# Side-chain changes in a minibinder against the ISMca7 transposase

The target is the ISMca7 transposase from Pseudomonadota.

Target sequence: MILQEGKMVDATLIHAPSSTKNRDRKRDPEMHQTKKGNQWYFGMKAHVATDTQGLVQAVEFTAAHVPDHRVLEELLTGDEKTVLADRGYDYPQVHEFLRKQGIQDAVARRRFPGQKTGLQALQRFNRRVASIRARGEHAFRVLKCQFGYRKTRYRGLAKNGAQLTTLFALVNLYLVRKELCWLRA

Starting binder sequence: RLRRILNFLEQAYMKAPEVAREEAEEDEDDEDGKYDRGDFEGLAKILKAAIIILERELEREERRQ

In silico complex, binder last:
Amino acid sequence: MILQEGKMVDATLIHAPSSTKNRDRKRDPEMHQTKKGNQWYFGMKAHVATDTQGLVQAVEFTAAHVPDHRVLEELLTGDEKTVLADRGYDYPQVHEFLRKQGIQDAVARRRFPGQKTGLQALQRFNRRVASIRARGEHAFRVLKCQFGYRKTRYRGLAKNGAQLTTLFALVNLYLVRKELCWLRA
Amino acid sequence: RLRRILNFLEQAYMKAPEVAREEAEEDEDDEDGKYDRGDFEGLAKILKAAIIILERELEREERRQ
Repeated sequence: MILQEGKMVDATLIHAPSSTKNRDRKRDPEMHQTKKGNQWYFGMKAHVATDTQGLVQAVEFTAAHVPDHRVLEELLTGDEKTVLADRGYDYPQVHEFLRKQGIQDAVARRRFPGQKTGLQALQRFNRRVASIRARGEHAFRVLKCQFGYRKTRYRGLAKNGAQLTTLFALVNLYLVRKELCWLRA
Repeated sequence: RLRRILNFLEQAYMKAPEVAREEAEEDEDDEDGKYDRGDFEGLAKILKAAIIILERELEREERRQ
């Protein structure tokens, strides 16, 4: 199994302003509340596909309540060798899509209580997927920590999506900044 | 690898002018000034400069091969 060639799919929650001080006296109608752990969030999701080095290749944006697995197909071109994702994407629809496209399915799996064989292989597989996917967290960390992006500043998914697409492009440049400096020397 | 970075930069560059037109139309609705007016034209200029630099470097790499 060649896990070092492919796309990694993940998503992050992005907070949006919840104030109703505007002409329509409404929160942004394209955003939505959702719950993560014990906290409610109002906002959107950025769904991202990266290569195995963590460089962003595709983005999609939805209201925060849209389940991650429903967006996975939109992030792919169909010619990927492998797709990696956490167990939040472990749905029959995802597995069937990847199989039909001939894409190697490296989505982390739940262990069912009735599973009797292959438990060590499953654990090794999930561990390897997780170790490769750790590189993908860099893009979200750069966006939120290095660029200081905390919440949406525009109305609607289109404007915020364009800004975030630009920011993710700059994230890619940030991640390879030393290599770029060397090339220009 | 540079080609992957360039491809995504071009995606972002194509999106920014569309949003700049939408921003001009929508600013009139934000009476309280709650939403920032983005400098999407400025973002497009930065993206274009990065694209030009990377295209030149990619051409150099291809000539060496």

All structures and binding outcomes here are computer predictions, not measurements.

## Mutant 1: E31Q

E31Q is predicted to be neutral, so the starting design stands. Position 31, in the binder's second helix, makes no lasting contact with the target as either glutamate or glutamine. Removing its negative charge therefore appears to disturb little.

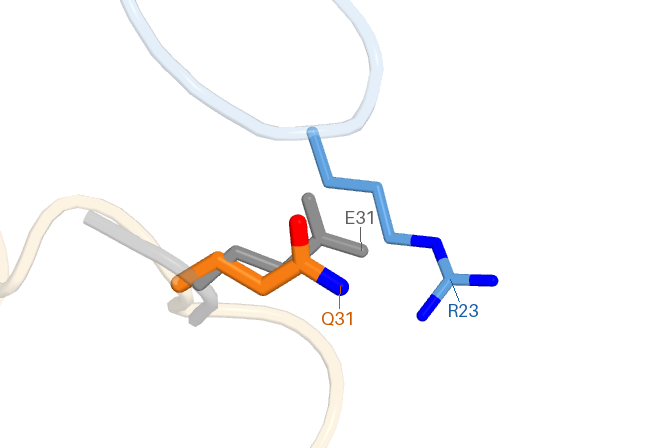
E31Q near target R23, with the old side chain in gray, the new one in orange and the target in blue. Here and below, any dashes link polar atoms that lie close in one sampled model; a bond that most other predictions lack is treated as absent in the text.

## Mutant 2: D29N

D29N scores level with the starting design and is not kept. In a binder loop, D29 forms a salt bridge with target R23, whereas the uncharged asparagine only grazes target R23 and D24. Binder D27 meanwhile gains a salt bridge to target K159. Either the original pair is worth little or the new one offsets its loss.

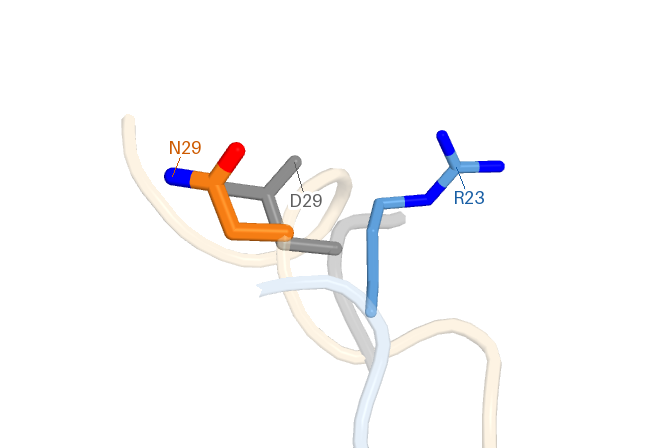
D29N beside target R23.

## Mutant 3: R1M

R1M is predicted to boost binding. At the binder's N-terminus, arginine hydrogen-bonds to target Q53, rests against Q53 and L55, and forms a salt bridge with E179. Methionine gives up the polar interactions and lies against target V176 and E179. A flexible, nonpolar side chain plausibly suits the valine surface, while a salt bridge at an exposed chain end may have offered little. This mutant becomes the best design so far.

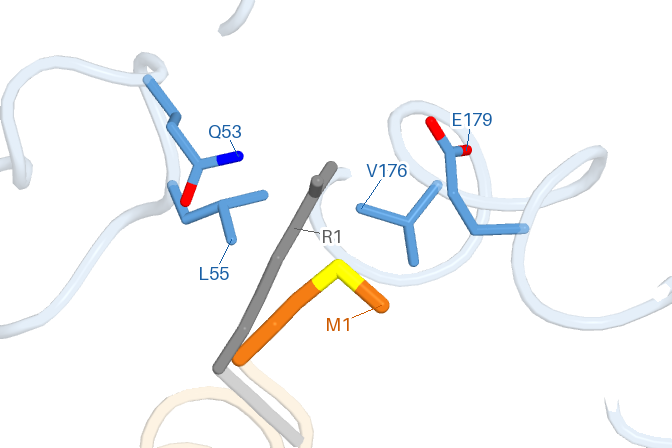
R1M with target Q53, L55, V176 and E179.

## Mutant 4: F8Y, A12S, F40L and L54N

Together, F8Y, A12S, F40L and L54N score far below the best design so far and are dropped. The mutant cannot be placed reliably on the target, so only the old contacts offer clues.

In the binder's first helix, F8 sits between target V56, Q57, A58 and V59 on one side and the helical residues T165, F168 and A169 on the other. Binder A12 also touches target T165. In the second helix, F40 meets target Y154, K159 and A162, while binder L54 only brushes target L173 and L180. Adding polarity and removing a ring probably spoils this largely nonpolar packing, though the whole loss cannot be assigned to any one change.

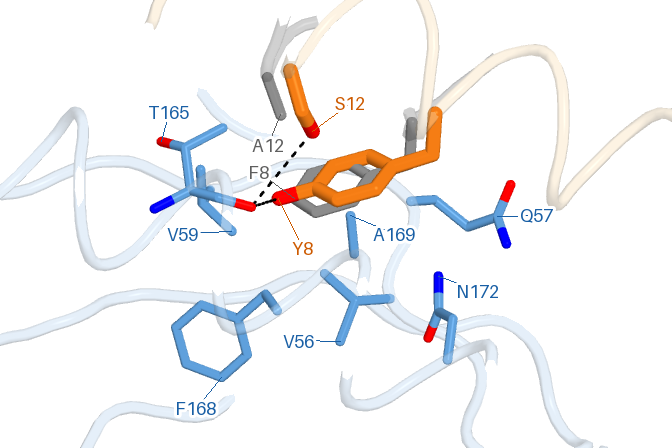
F8Y and A12S among target V56, Q57, V59, T165, F168, A169 and N172.

## Mutant 5: I5Y, D32P, Y35E and R64W

The combination of I5Y, D32P, Y35E and R64W is strongly disfavored by the calculation and is discarded. No dependable bound structure emerges.

Before the changes, binder I5 nestles against target L55 and V176, and binder D32 hydrogen-bonds to target S19 and touches K21. Binder Y35 lies across target P17, R153, Y154 and R155, while binder R64 has no stable partner. Tyrosine may crowd position 5, proline may distort the second helix, and glutamate cannot supply a broad aromatic face. Any of these could contribute.

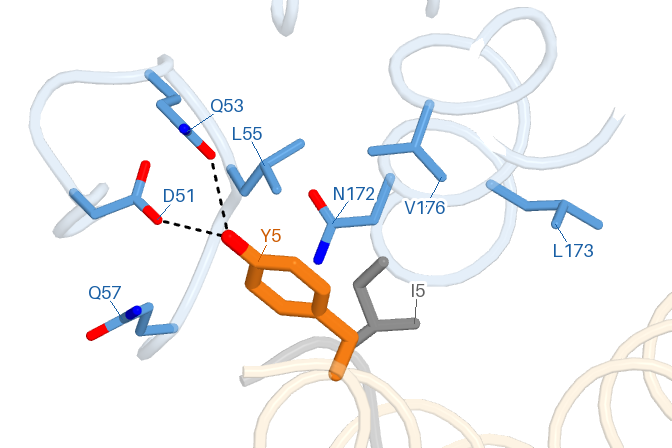
I5Y with nearby target residues, including L55, N172, L173 and V176.

## Mutant 6: F8Y

On its own, F8Y is predicted to diminish binding, and phenylalanine stays. Tyrosine keeps most of the ring's contacts, loses target A58, and hydrogen-bonds to the backbone of target T165. Binder Q11 loses its hydrogen bond to the backbone of target Q57, and binder K34 leaves target S19. Accommodating the hydroxyl seems to cost more than its new bond returns. The decline is smaller than in mutant 4, suggesting that the other changes there add to the damage.

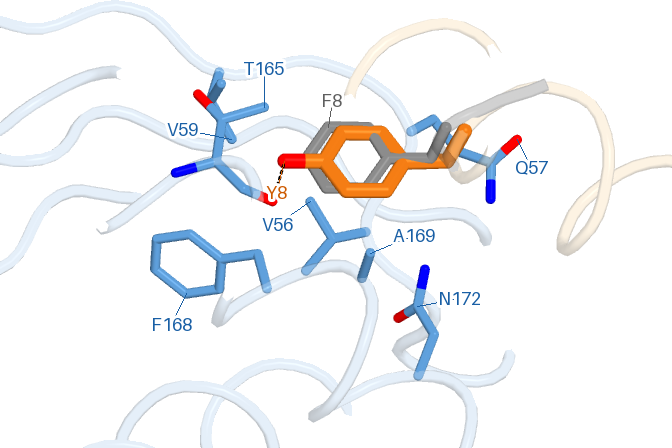
F8Y among target V56, Q57, V59, T165, F168, A169 and N172.

## Mutant 7: I5V

I5V leaves the prediction essentially unchanged, so the best design so far retains isoleucine. Valine preserves the contacts with target L55 and V176 and, despite being smaller, also meets N172 and L173. Binder L43 gains contact with target T166, but binder Q11 loses its bond to target Q57. The site appears to accept either branched, nonpolar side chain.

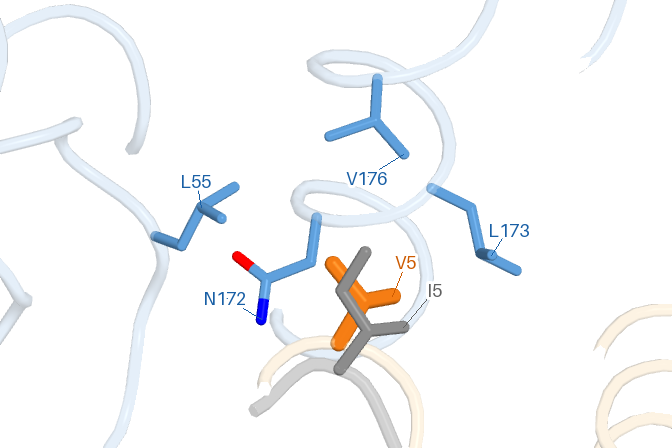
I5V with target L55, N172, L173 and V176.

## Mutant 8: R4E, I5V, L43M and E57F

As a set, R4E, I5V, L43M and E57F are predicted to be beneficial, and all are carried forward.

In the binder's first helix, position 4 trades a salt bridge with target D51 for a hydrogen bond to target Q57, and V5 again meets target L55, N172, L173 and V176. In the second helix, L43 hardly reaches target T166, whereas the longer methionine settles against target Y154 and Q163. Position 57 shifts from target L183 to L180 and W182, hydrophobic partners well suited to phenylalanine. Binder L2 also gains target V176 and L180, and binder L9 gains target L173.

Broader nonpolar packing is a reasonable explanation. Since I5V alone is neutral, the other changes probably matter, but their separate shares are unknown.

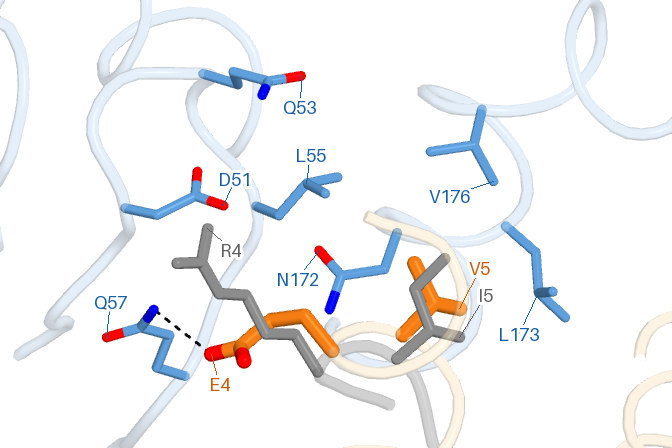
I5V and R4E with target D51, Q53, L55, Q57, N172, L173 and V176.

## Mutant 9: F8V, L9D, D36T and R64V

With F8V, L9D, D36T and R64V, the design scores far below the best design so far, and none is kept. Its position on the target is too uncertain to define new contacts.

Valine removes the ring at position 8, and aspartate puts a charge where binder L9 touches the nonpolar target residues A169 and L173. Binder D36, before its replacement, pairs backbone to backbone with target R153 and touches Y154, while binder R64 has no regular contact. Lost hydrophobic packing in the first helix is a likely cause, although this mutant does not isolate it.

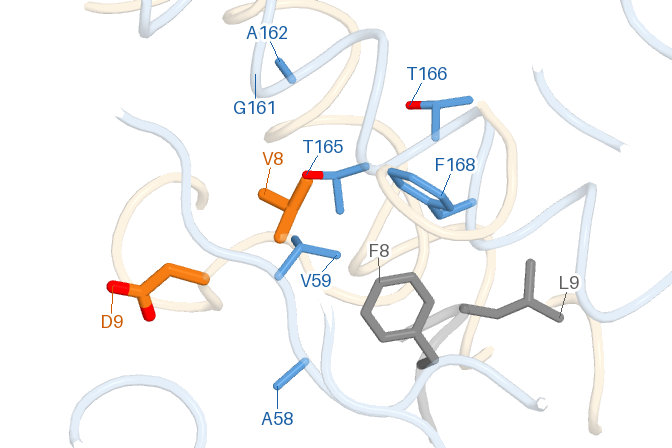
F8V and L9D, laid onto the earlier design's pose, with target residues including A58, V59, T165, T166 and F168.

## Mutant 10: K34R

K34R is neither favored nor disfavored, and lysine remains. In the binder's second helix, lysine touches target P17, while arginine touches target S19 instead. The positive charge is conserved, and these contacts with the same stretch of target seem interchangeable.

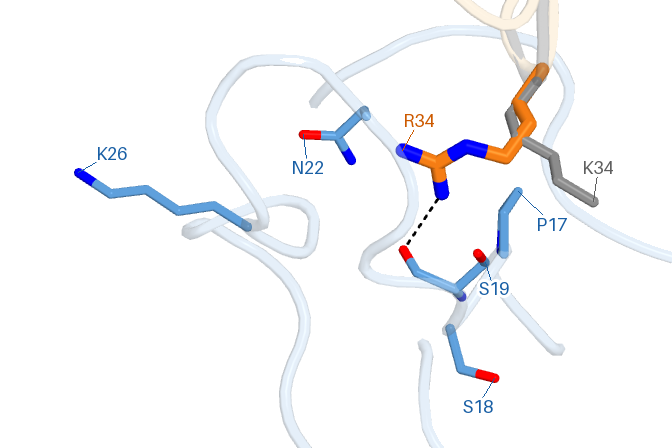
K34R near target P17, S18, S19, N22 and K26.

## Mutant 11: F8I

F8I is predicted to be highly deleterious and is rejected. Isoleucine still touches target V56, Q57 and A169 but no longer reaches A58, V59, T165 or F168. Binder L2 also loses target V176 and L180, and binder V5 loses target L55. New contacts from binder A12 and V19 do not compensate. Hydrophobicity alone is apparently insufficient here: the pocket seems to need the reach and flat shape of a ring.

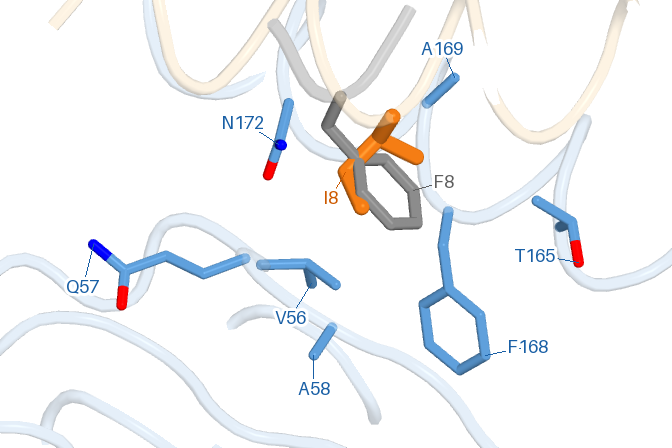
F8I among target V56, Q57, A58, T165, F168, A169 and N172.

## Mutant 12: D29L, E31H, I53L and R64K

D29L, E31H, I53L and R64K are jointly predicted to be neutral and are not adopted. None of the replaced residues holds a steady contact in the best design so far. Afterward, binder L29 and H31 skim target R23, binder K64 skims target W182, and binder L53 stays off the interface. Binder D30 picks up target N22 without evident benefit. These positions look peripheral.

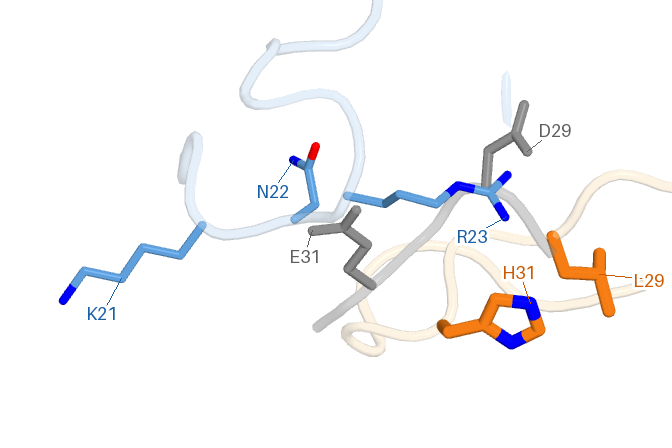
D29L and E31H near target K21, N22 and R23.

## Mutant 13: F8S

F8S is predicted to diminish binding sharply, so F8 is retained. Of the ring's packing partners, serine keeps only target A169, although it adds a hydrogen bond to target N172. Binder L9 loses target L173, and binder Q11 loses its bond to target Q57. The small polar side chain presumably leaves much of the pocket empty.

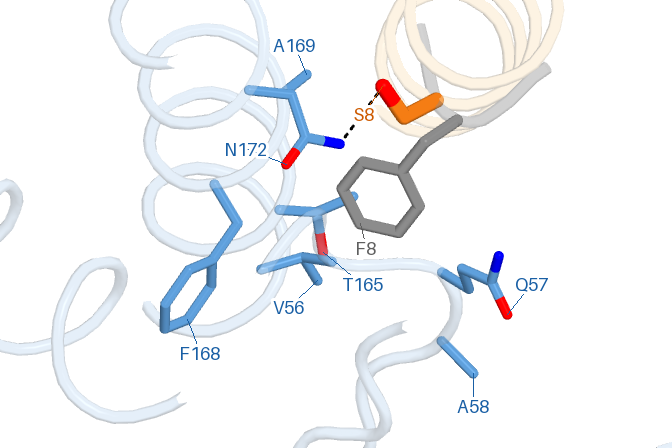
F8S among target V56, Q57, A58, T165, F168, A169 and N172.

## Mutant 14: E23L

E23L scores far above the best design so far and takes its place. Just before this change, E23 in the binder's first helix has no persistent target contact. Leucine rests against target K159, a sensible pairing because lysine carries a long hydrocarbon stem beneath its charged tip.

Binder D36 also gains a salt bridge to target K159, binder F40 gains target Q163, and binder F57 gains target L183. In exchange, binder V19 leaves target K159, and binder Y35 leaves target Y154 and R155. The large gain may thus reflect both the leucine contact and a wider settling of the interface.

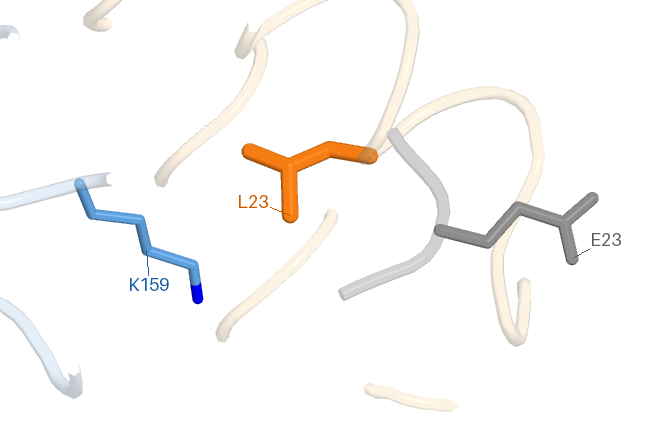
E23L beside target K159.

## Mutant 15: L47N

L47N is heavily disfavored by the calculation and is set aside. Leucine, in the binder's second helix, sits against target T166, and asparagine hydrogen-bonds to that same residue. Binder K15 and V19 even gain contacts, so the contacts alone do not explain the fall. One possibility is that stripping water from the amide costs more than its bond repays, and asparagine is also a poorer helix former.

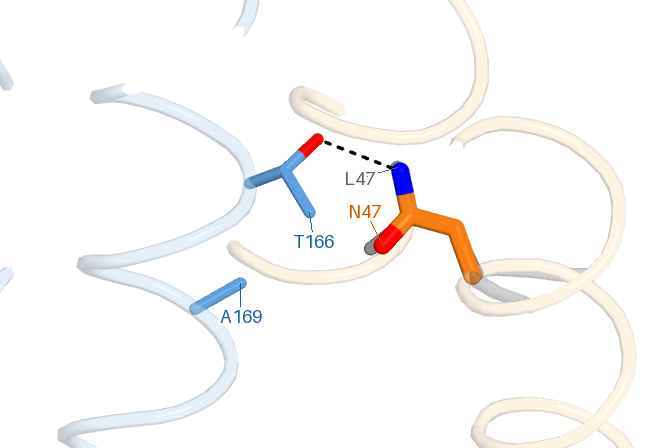
L47N with target T166 and A169.

## Mutant 16: F8S

F8S, now made in the design carrying L23, scores below the best design so far and is not kept. Serine again replaces the ring's extensive packing with a contact to target A169 and a hydrogen bond to N172. Binder Q11 loses its bond to target Q57, and binder E4 comes near the like-charged target D51. The penalty is milder than in mutant 13, perhaps because the interface around binder L23 offers more support.

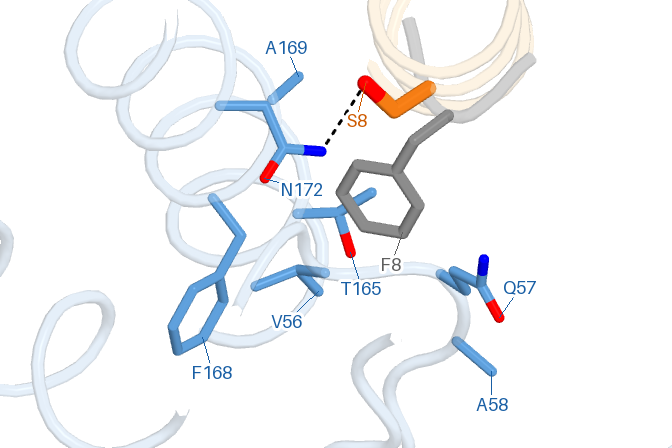
F8S with target V56, Q57, A58, T165, F168, A169 and N172.

## Mutant 17: A20L

A20L makes no appreciable difference to predicted binding, and alanine stays. Neither side chain at this first-helix position engages the target consistently. Elsewhere, binder E26 gains a salt bridge to target K159 and binder K15 meets target A162, while binder E4 loses its bond to target Q57 and approaches D51. These shifts may be minor or may cancel.

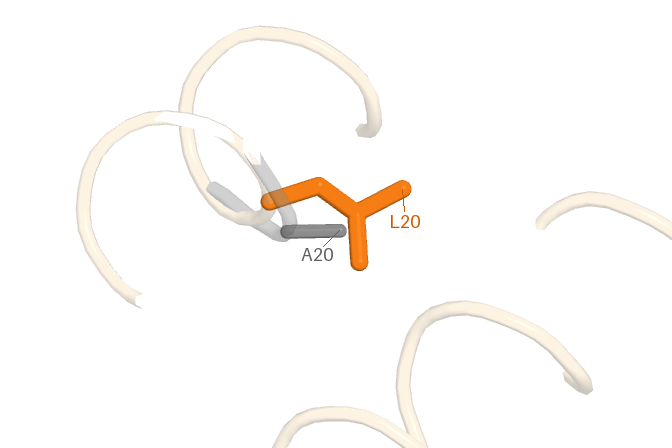
A20L, with no target residue close enough to be drawn.

## The final design

The best design overall is mutant 14, which carries R1M, R4E, I5V, E23L, L43M and E57F. It scores far above the starting design, and its interface is predicted with confidence.

Final binder sequence: MLREVLNFLEQAYMKAPEVARELAEEDEDDEDGKYDRGDFEGMAKILKAAIIILERFLEREERRQ

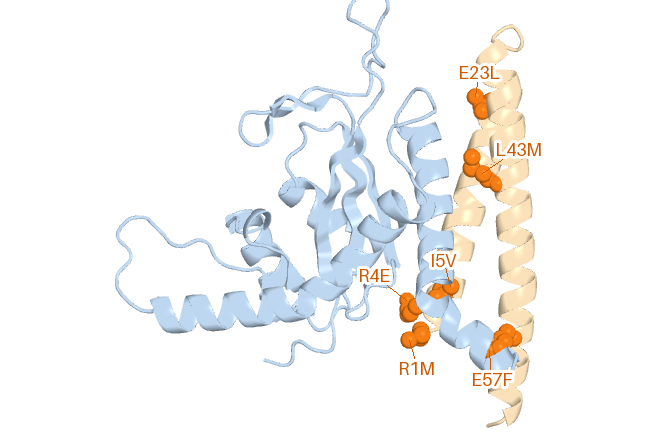
The whole final complex, with the target in pale blue, the binder in pale orange and the side chains that differ from the start as orange spheres.

## What this target wants from a binder

The predictions favor phenylalanine at binder position 8, filling the pocket between target residues 56 to 59 and the helix bearing T165, F168 and A169. Tyrosine, isoleucine and serine all fall short there. Around this anchor, the favored design lays nonpolar M1, L2, V5 and L9 over target L55, A169, L173, V176 and L180, with valine and isoleucine scoring alike at position 5.

The calculation also strongly prefers leucine to glutamate at binder position 23, against target K159, and leucine to asparagine at position 47, against target T166. Binder F40 and M43 cover target Y154 and Q163, and binder F57 reaches target L183, although none is tested alone. Modelled polar links complete the interface, from binder E4 and Q11 to target Q57, binder D36 to target K159, and binder D39 to target Y154.

The changes tried at binder positions 20, 29, 31, 34 and 53 leave predicted binding about the same. Above all, the predictions argue against shrinking the aromatic anchor or making positions 8 and 47 polar, even when the replacement forms a new hydrogen bond.